# Variants of a minibinder against a Dietzia MaoC-like protein

The target is a MaoC-like domain-containing protein from Dietzia.

Target sequence: MSSTQCSEFAERTIELSRQDLLDYARAAGDHNPIHLDDEAARALGLDGVIAHGMLTWARVLAEVADWAGGSHKIVRSEVRFANPVPVPMDGVATIVLSARVKDPDPETGYTTVMLTAKNDGAKIYGKAAVTVKP

Starting binder: RKELSYYYGYNIVADAYYDDKGRVVVSASATDLETGEVRSMTRVLKAKGRADALEYAILTLNEIFKDQ

Predicted structure:
């Protein structure tokens, strides 16, 4: 039996660049100009381009998968998008990810991780939870 | 502010599990936080499930909001 599952989730930092947004737009087919064009984003009242919500969540899921021992461990995910993540033209946006790991469910053995992700001090999700199998 | 992102204003849940034939089933739903209305989709993947299941959950959510 593997003993790799930890009862703690070490804080992690996720970085996103404009190039990451371009790569995601191409891969996912989401070319909404709010993610690509500063003027389009400003027309909607934003300071500039924001990351795709689903890209941020995909990066979070990758961190949970790494912690859990593989992406196949993830059996359920739940997210509510709350605040956008602005991405500067030069450099990166930073998301600080922390979590509270709940005790395993005694009937299933599944563990739920309650996630907090912050960009510039602001939570980017309302509810964010991932459930993993042992 | 659905114009900012078609995901904002929804609670999104995605599940992945193996059926009795070893196939990965991915289910995703989005609940409108204002109205309570739910959109959902379920897909059965071929015989793998690892990275494909996570990637497919993301793609399934895109299909839920495809008419954006």
């Amino acid at each position: 039996m593997s003993s790799t599952q930890c009862s703690e989730f070490a804080e992690r930092t996720i970085e996103l660049s404009r190039q990451d947004l371009l790569d995601y737009a191409r891969a996912a087919g989401d070319h909404n100009p709010i993610h690509l064009d500063d003027e389009a984003a400003r027309a909607l009242g934003l300071d500039g381009v924001i990351a795709h919500g689903m890209l941020t969540w995909a990066r979070v899921l990758a961190e949970v998968a790494d912690w859990a021992g593989g992406s196949h461990k993830i059996v359920r995910s739940e997210v509510r998008f709350a605040n956008p993540v602005p991405v500067p033209m030069d450099g990166v946006a930073t998301i600080v990810l922390s979590a509270r790991v709940k005790d395993p469910d005694p009937e299933t053995g599944y563990t739920t991780v309650m996630l907090t992700a912050k960009n510039d001090g602001a939570k980017i999700y309302g509810k964010a939870a991932v459930t993993v199998k042992p | 502010r659905k114009e900012l992102s078609y995901y904002y204003g929804y609670n999104i849940v995605a599940d992945a599990y193996y059926d009795d034939k070893g196939r990965v089933v991915v289910s995703a739903s989005a609940t409108d936080l204002e109205t309570g209305e739910v959109r959902s989709m379920t897909r059965v993947l071929k015989a793998k499930g690892r990275a494909d299941a996570l990637e497919y959950a993301i793609l399934t959510l895109n299909e839920i909001f495809k008419d954006q």

Every structure and every effect on binding below comes from a computer prediction of the interface, and none has been measured.

## The first strand

The first design changes Y to F at position 10, where the binder's tyrosine only grazes target V79, R80 and F81. Versus the starting binder, which is the reference until something beats it, this design is predicted to bind about equally well. Phenylalanine grazes the same residues, so the hydroxyl seems to add little. Ties leave the reference unchanged, and Y10 stays.

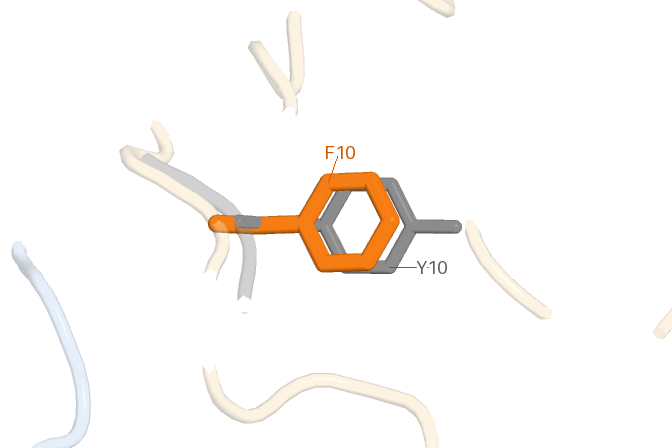
Y to F at position 10, with the old side chain gray and the new one orange; target residues, blue in close-ups, are too distant to appear here. In every panel, a dashed line is a polar contact in that particular model; the description keeps to bonds found in a majority of the models.

Next is I to R at position 12. The isoleucine rests against target F81 while its backbone hydrogen-bonds to that of target V79. With arginine in place, the modelled binder appears to underperform the reference. It cannot be placed reliably, so its contacts are unknown, but a long, charged side chain probably suits this hydrophobic spot poorly. I12 stays.

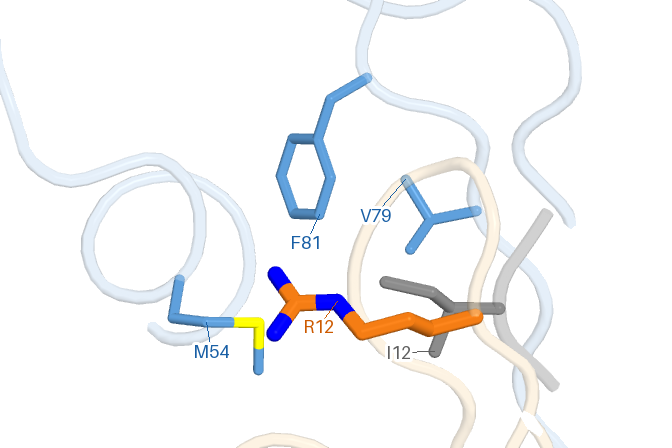
I to R at position 12, overlaid on the reference pose, with target M54, V79 and F81.

## The helix and the loops

In the binder's helix, L to D at position 61 replaces a leucine that leans on target M54. If this edit is applied, binding is expected to go up, and the design becomes the reference. The aspartate hydrogen-bonds to target Y24 and lies against both that ring and target D30, despite the latter's matching charge.

Other helix contacts appear too: binder A53 with target A62, binder L54 with target Y24, and binder Y56 with the target's own L61. The hydrogen bond and a reseated helix plausibly outweigh the repulsion.

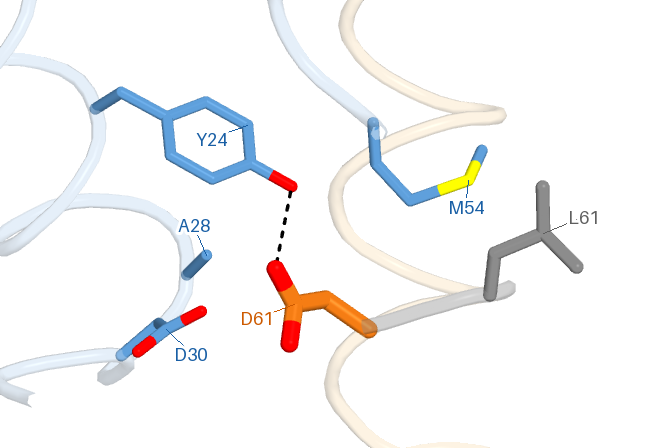
L to D at position 61, with the old binder overlaid on the new pose beside target Y24, A28, D30 and M54.

Just before the helix, G to P at position 49 alters a loop glycine that brushes target S71. The model says this edit greatly weakens the interface, so G49 stays. No trustworthy pose is available to explain it. Glycine can adopt backbone angles that proline cannot, and the turn into the helix may need that freedom.

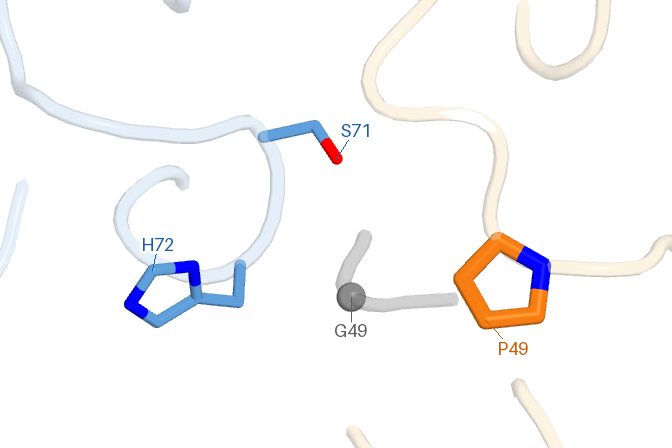
G to P at position 49, overlaid on the reference pose, with target S71 and H72.

In the N-terminal loop, Y to R at position 6 replaces a tyrosine with no consistent target contact in the reference. The computed call is that this is probably a worse binder, and Y6 stays. Arginine forms a salt bridge with target D30, and binder N62 reaches target A28. However, binder A57 loses its backbone hydrogen bond to target Y24, and binder D61 no longer packs against target Y24 and D30. The new charge pair seems to come at the expense of the helix's fit.

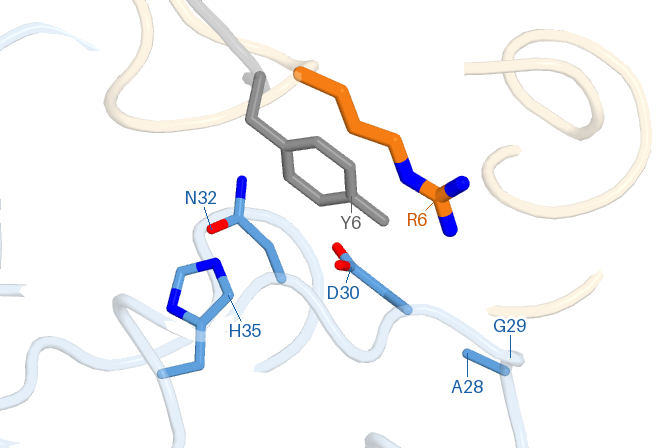
Y to R at position 6, near target D30, N32 and H35.

## The second strand and the helix face

The edit V to R at position 24 falls on the binder's second strand, where valine makes no lasting contact with the target. Versus the reference, this design is predicted to bind far better, and it takes over, carrying both R24 and D61. The arginine lies against target H72 and hydrogen-bonds to the backbone of target S71, H72 and I74. Its long reach and its ability to donate to backbone carbonyls probably explain the gain.

Nearby, binder G49 gains a backbone hydrogen bond to target S71 and binder R50 a salt bridge with target D66, though a little helix packing is lost.

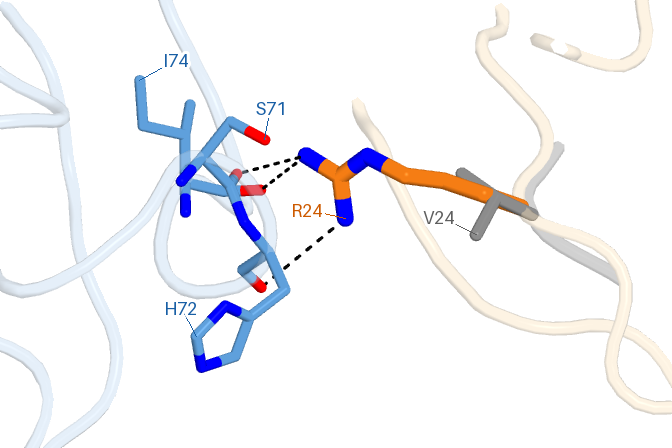
V to R at position 24, with target S71, H72 and I74.

The following design applies D to L at position 61, removing an aspartate that hydrogen-bonds to target Y24, touches target M54 and sits near target D30. With leucine back in place, the binder is predicted to fall short of the reference. Leucine keeps only the M54 contact, and binder R50 loses its salt bridges with target E63 and D66. This suggests that D61, which stays, helps position the whole helix.

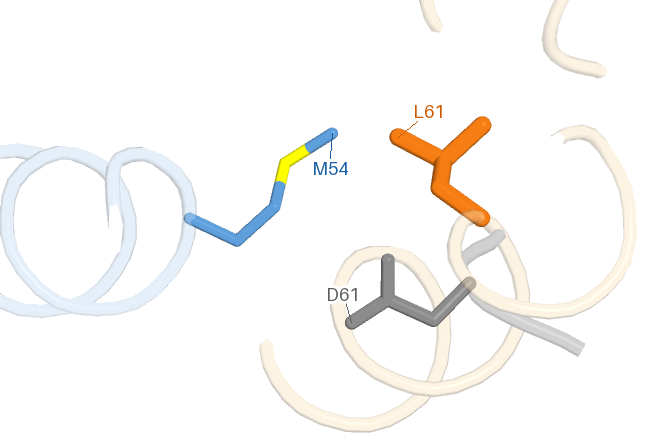
D to L at position 61, with the old binder overlaid on the new pose beside target M54.

A to F at position 53 enlarges a helix residue that sits against target A58 and L61. If this edit is applied, predicted binding stays about flat. The ring also reaches target A62, A65, S71 and I74, while binder D52 loses touch with target S71. There is apparently room for bulk, but the added contacts bring no clear benefit, and A53 stays.

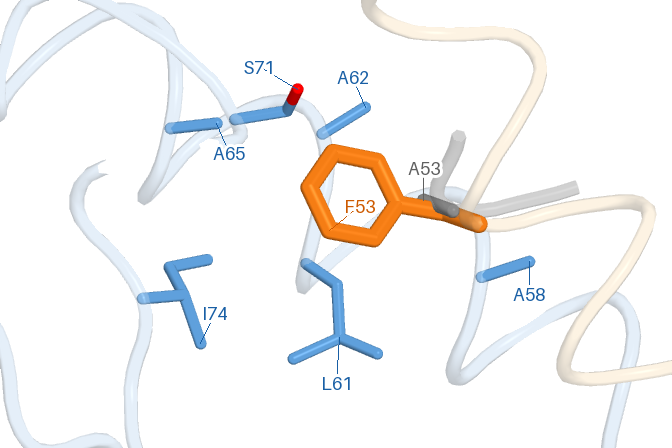
A to F at position 53, among target A58, L61, A62, A65, S71 and I74.

Y to F at position 56 takes the hydroxyl off a ring resting on target M54 and L61. The model says the interface holds up about as well as before. Phenylalanine keeps the same partners, so the ring probably does the work on this nonpolar patch. The reference keeps Y56.

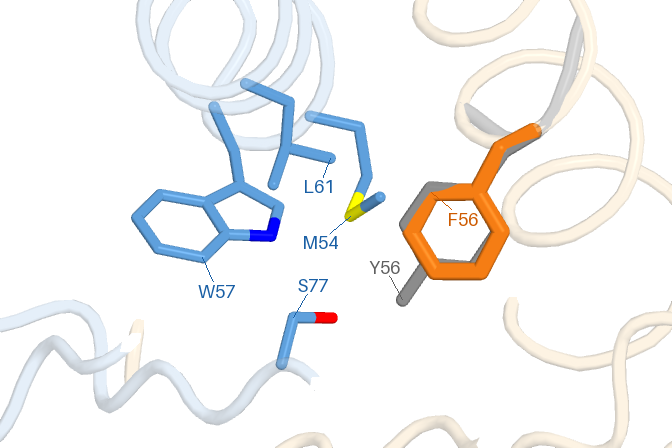
Y to F at position 56, with target M54, W57, L61 and S77.

R to A at position 50 removes an arginine that touches target A62 and forms salt bridges with target E63 and D66. The prediction marks this as probably a neutral change. Alanine has no stable target contact, though binder D52 gains a hydrogen bond to target S71. Exposed salt bridges often yield little because water competes for the charges, which may be the case here. R50 is retained.

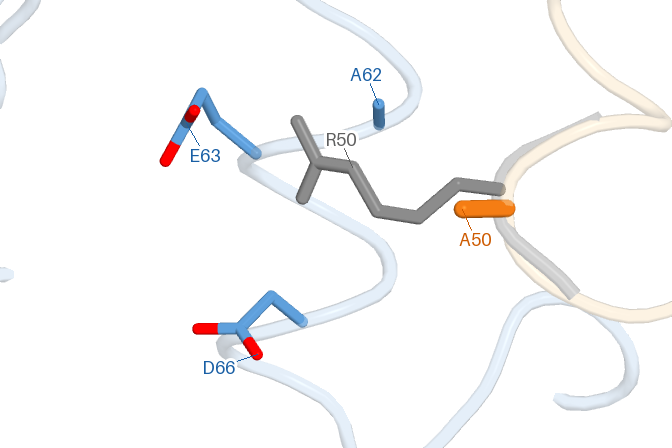
R to A at position 50, with target A62, E63 and D66.

Back on the second strand, R to S at position 24 puts a short polar group in place of the arginine that bonds to the backbone of target S71, H72 and I74. Versus the reference, this design is predicted to bind far worse and is dropped. Serine makes no persistent contact. It can donate a hydrogen bond, but is presumably too short to deliver one here.

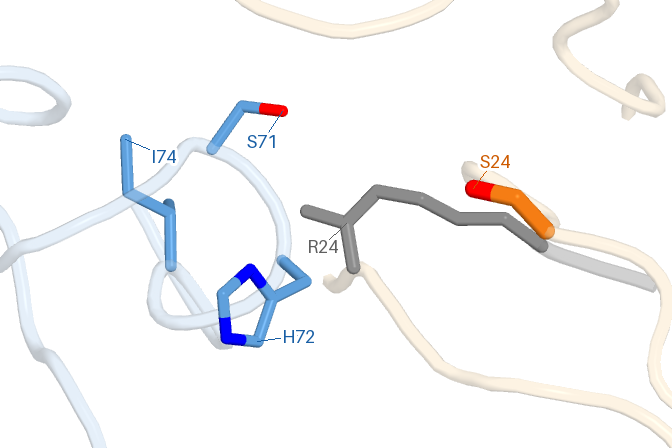
R to S at position 24, with target S71, H72 and I74.

R to L at position 24 swaps the same arginine, which also lies against target H72, for a hydrophobic side chain. With leucine in place, the modelled binder trails the reference by a wide margin. Leucine finds no steady partner, and although binder Y18 now meets target H72, binder G49 loses its bond to target S71. Valine, serine and leucine all lack arginine's combination of length and hydrogen-bond donors, which is likely what counts. R24 stays.

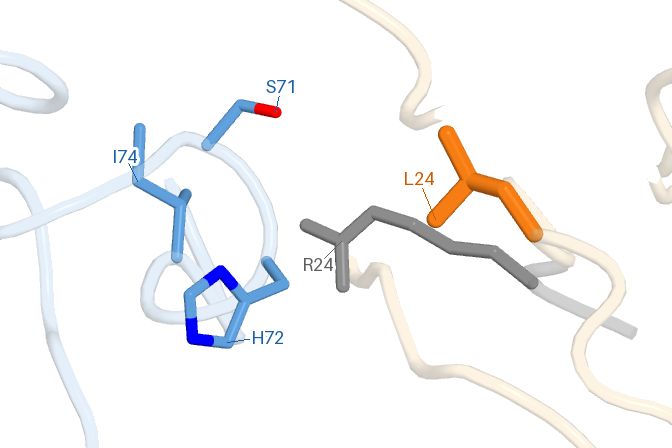
R to L at position 24, with target S71, H72 and I74.

## Along the helix

N to V at position 62 changes an asparagine that only skims target A28. If this edit is applied, binding is expected to hold level, so it is not carried forward. Valine skims the same residue, while packing between binder I12 and target F81, and between binder A57 and target Y24, drops out. Position 62 seems too peripheral for a nonpolar group to pay off.

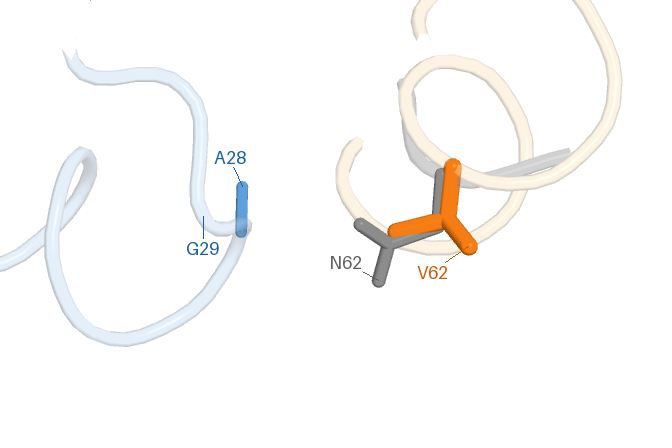
N to V at position 62, near target A28 and G29.

A to S at position 53 adds a hydroxyl to the alanine facing target A58 and L61. The model says the interface is about as strong as before. Serine keeps those contacts and hydrogen-bonds to the backbone of target A58, perhaps only repaying the cost of taking its hydroxyl out of water. Since phenylalanine also ties, the position looks tolerant, and A53 remains.

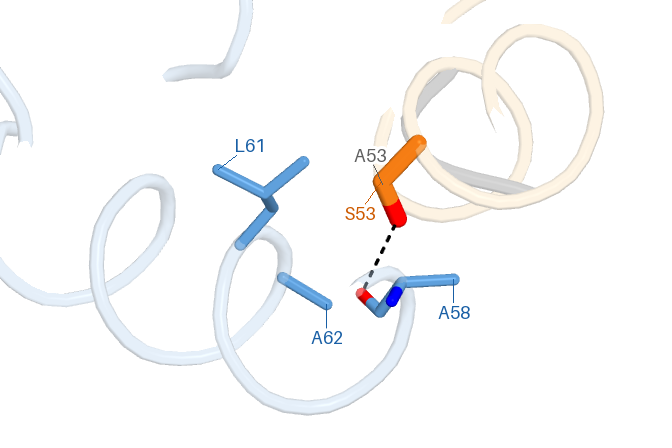
A to S at position 53, with target A58, L61 and A62.

I to V at position 58 trims a side chain lying against target A27 and A28. The computed verdict is a probably neutral edit. Valine holds on to these alanines and also touches target Y24, so the smaller branched residue appears to cover the patch adequately. The reference keeps I58.

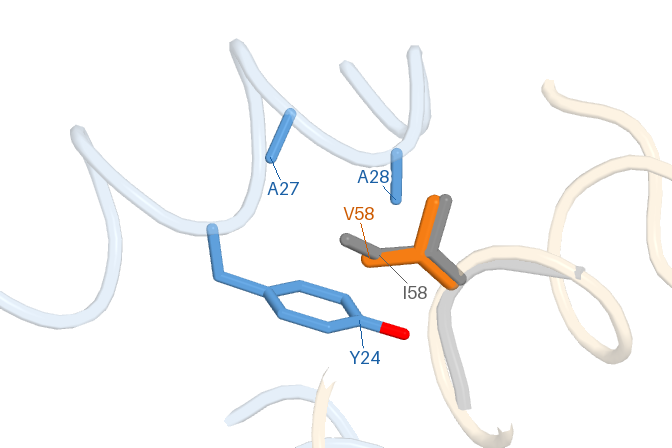
I to V at position 58, with target Y24, A27 and A28.

N to Q at position 62 lengthens the amide side chain at the fringe of target A28. Versus the reference, this design is predicted to bind about equally well. Glutamine makes only glancing contact with target A27 and A28, again suggesting a rim position with little influence. N62 stays.

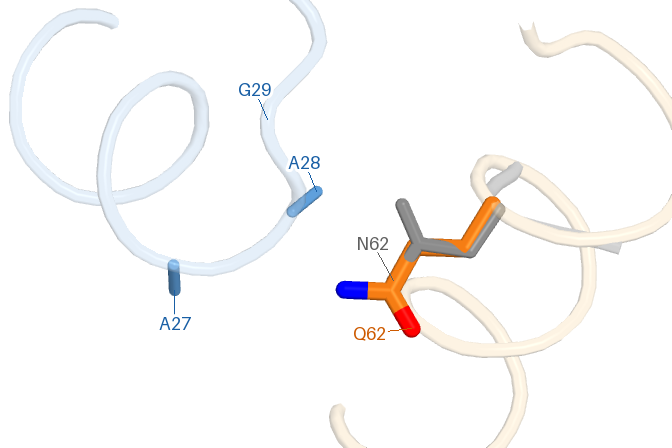
N to Q at position 62, near target A27, A28 and G29.

## The N-terminal loop

Y to F at position 7 edits a tyrosine nestled against target H52, G53 and F81. With phenylalanine in place, the binder appears to match the reference in the prediction, so the edit is not kept. The new ring merely brushes target F81, while binder Y10 gains a backbone hydrogen bond with that residue. Either the tyrosine's packing is worth little or shifts elsewhere make up for it.

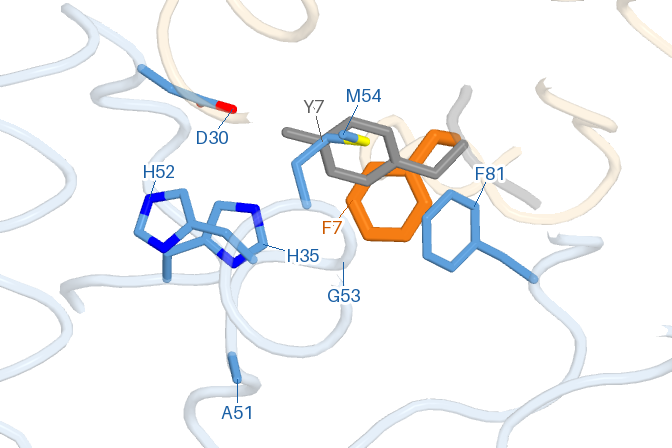
Y to F at position 7, with target residues including H52, G53, M54 and F81.

Y to P at position 7 removes the aromatic ring altogether from its place against target H52, G53 and F81. If this edit is applied, predicted binding rises, and the design becomes the reference. Proline fits against target G53, M54 and F81, and binder L4 gains contact with target P84. A compact residue may let the loop settle more comfortably on the target.

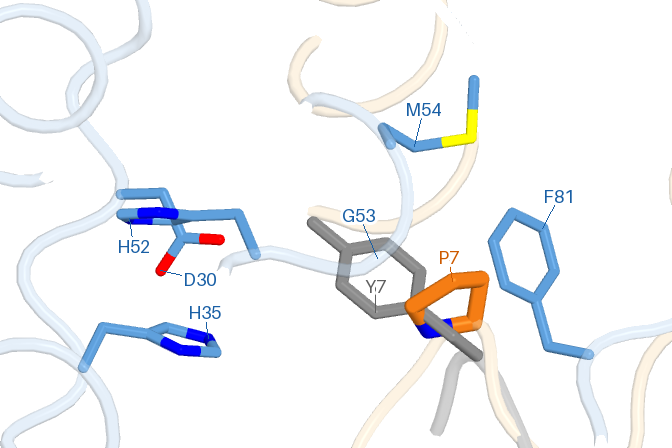
Y to P at position 7, with target residues including H52, G53, M54 and F81.

P to E at position 7 puts a flexible, charged residue where proline meets target G53, M54 and F81. The model says the interface keeps roughly its strength, so P7 stays. Glutamate touches target G53 and F81 and hydrogen-bonds to the G53 backbone. Proline's rigidity therefore seems dispensable, and the shared advantage may be the absence of a bulky aromatic ring.

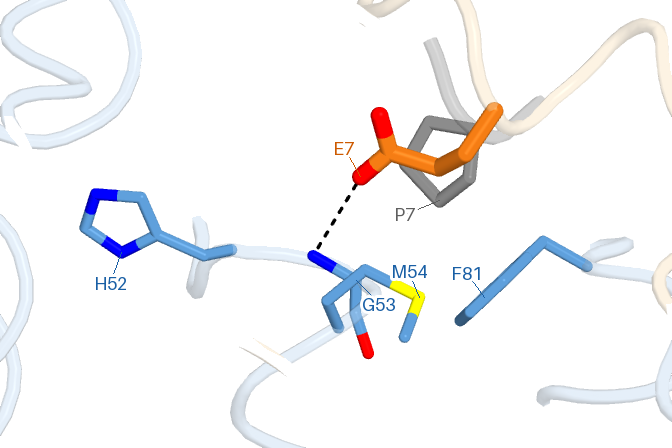
P to E at position 7, with target H52, G53, M54 and F81.

## The whole interface

The best design overall combines L to D at position 61, V to R at position 24 and Y to P at position 7. It is predicted to bind far better than the start, and its interface is modelled with confidence.

Final binder: RKELSYPYGYNIVADAYYDDKGRRVVSASATDLETGEVRSMTRVLKAKGRADALEYAILTDNEIFKDQ

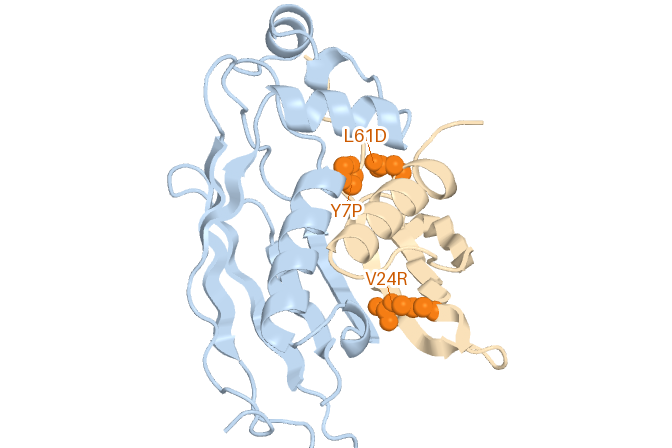
The final complex, with the target pale blue, the binder pale orange and the side chains that differ from the start as orange spheres.

The predictions favor a binder whose first strand pairs with the target's, through backbone bonds from binder I12, A14 and A16 to target V79, S77 and V75. Among the side chains tried, the strongest preference is for arginine at binder position 24, reaching the target backbone around S71 and I74. They also favor aspartate at 61 to hydrogen-bond with target Y24, hydrophobic isoleucine at 12 against target F81, and proline or glutamate over an aromatic residue at 7.

Binder positions 10, 50, 53, 56, 58 and 62 tolerate the edits tried, although 56 is sampled only with aromatic residues and 58 only with branched hydrophobic ones. The choices to avoid, by these predictions, are a shorter side chain at 24, proline at 49, arginine at 12, leucine at 61, and arginine at 6, whose salt bridge comes with lost helix contacts around target Y24.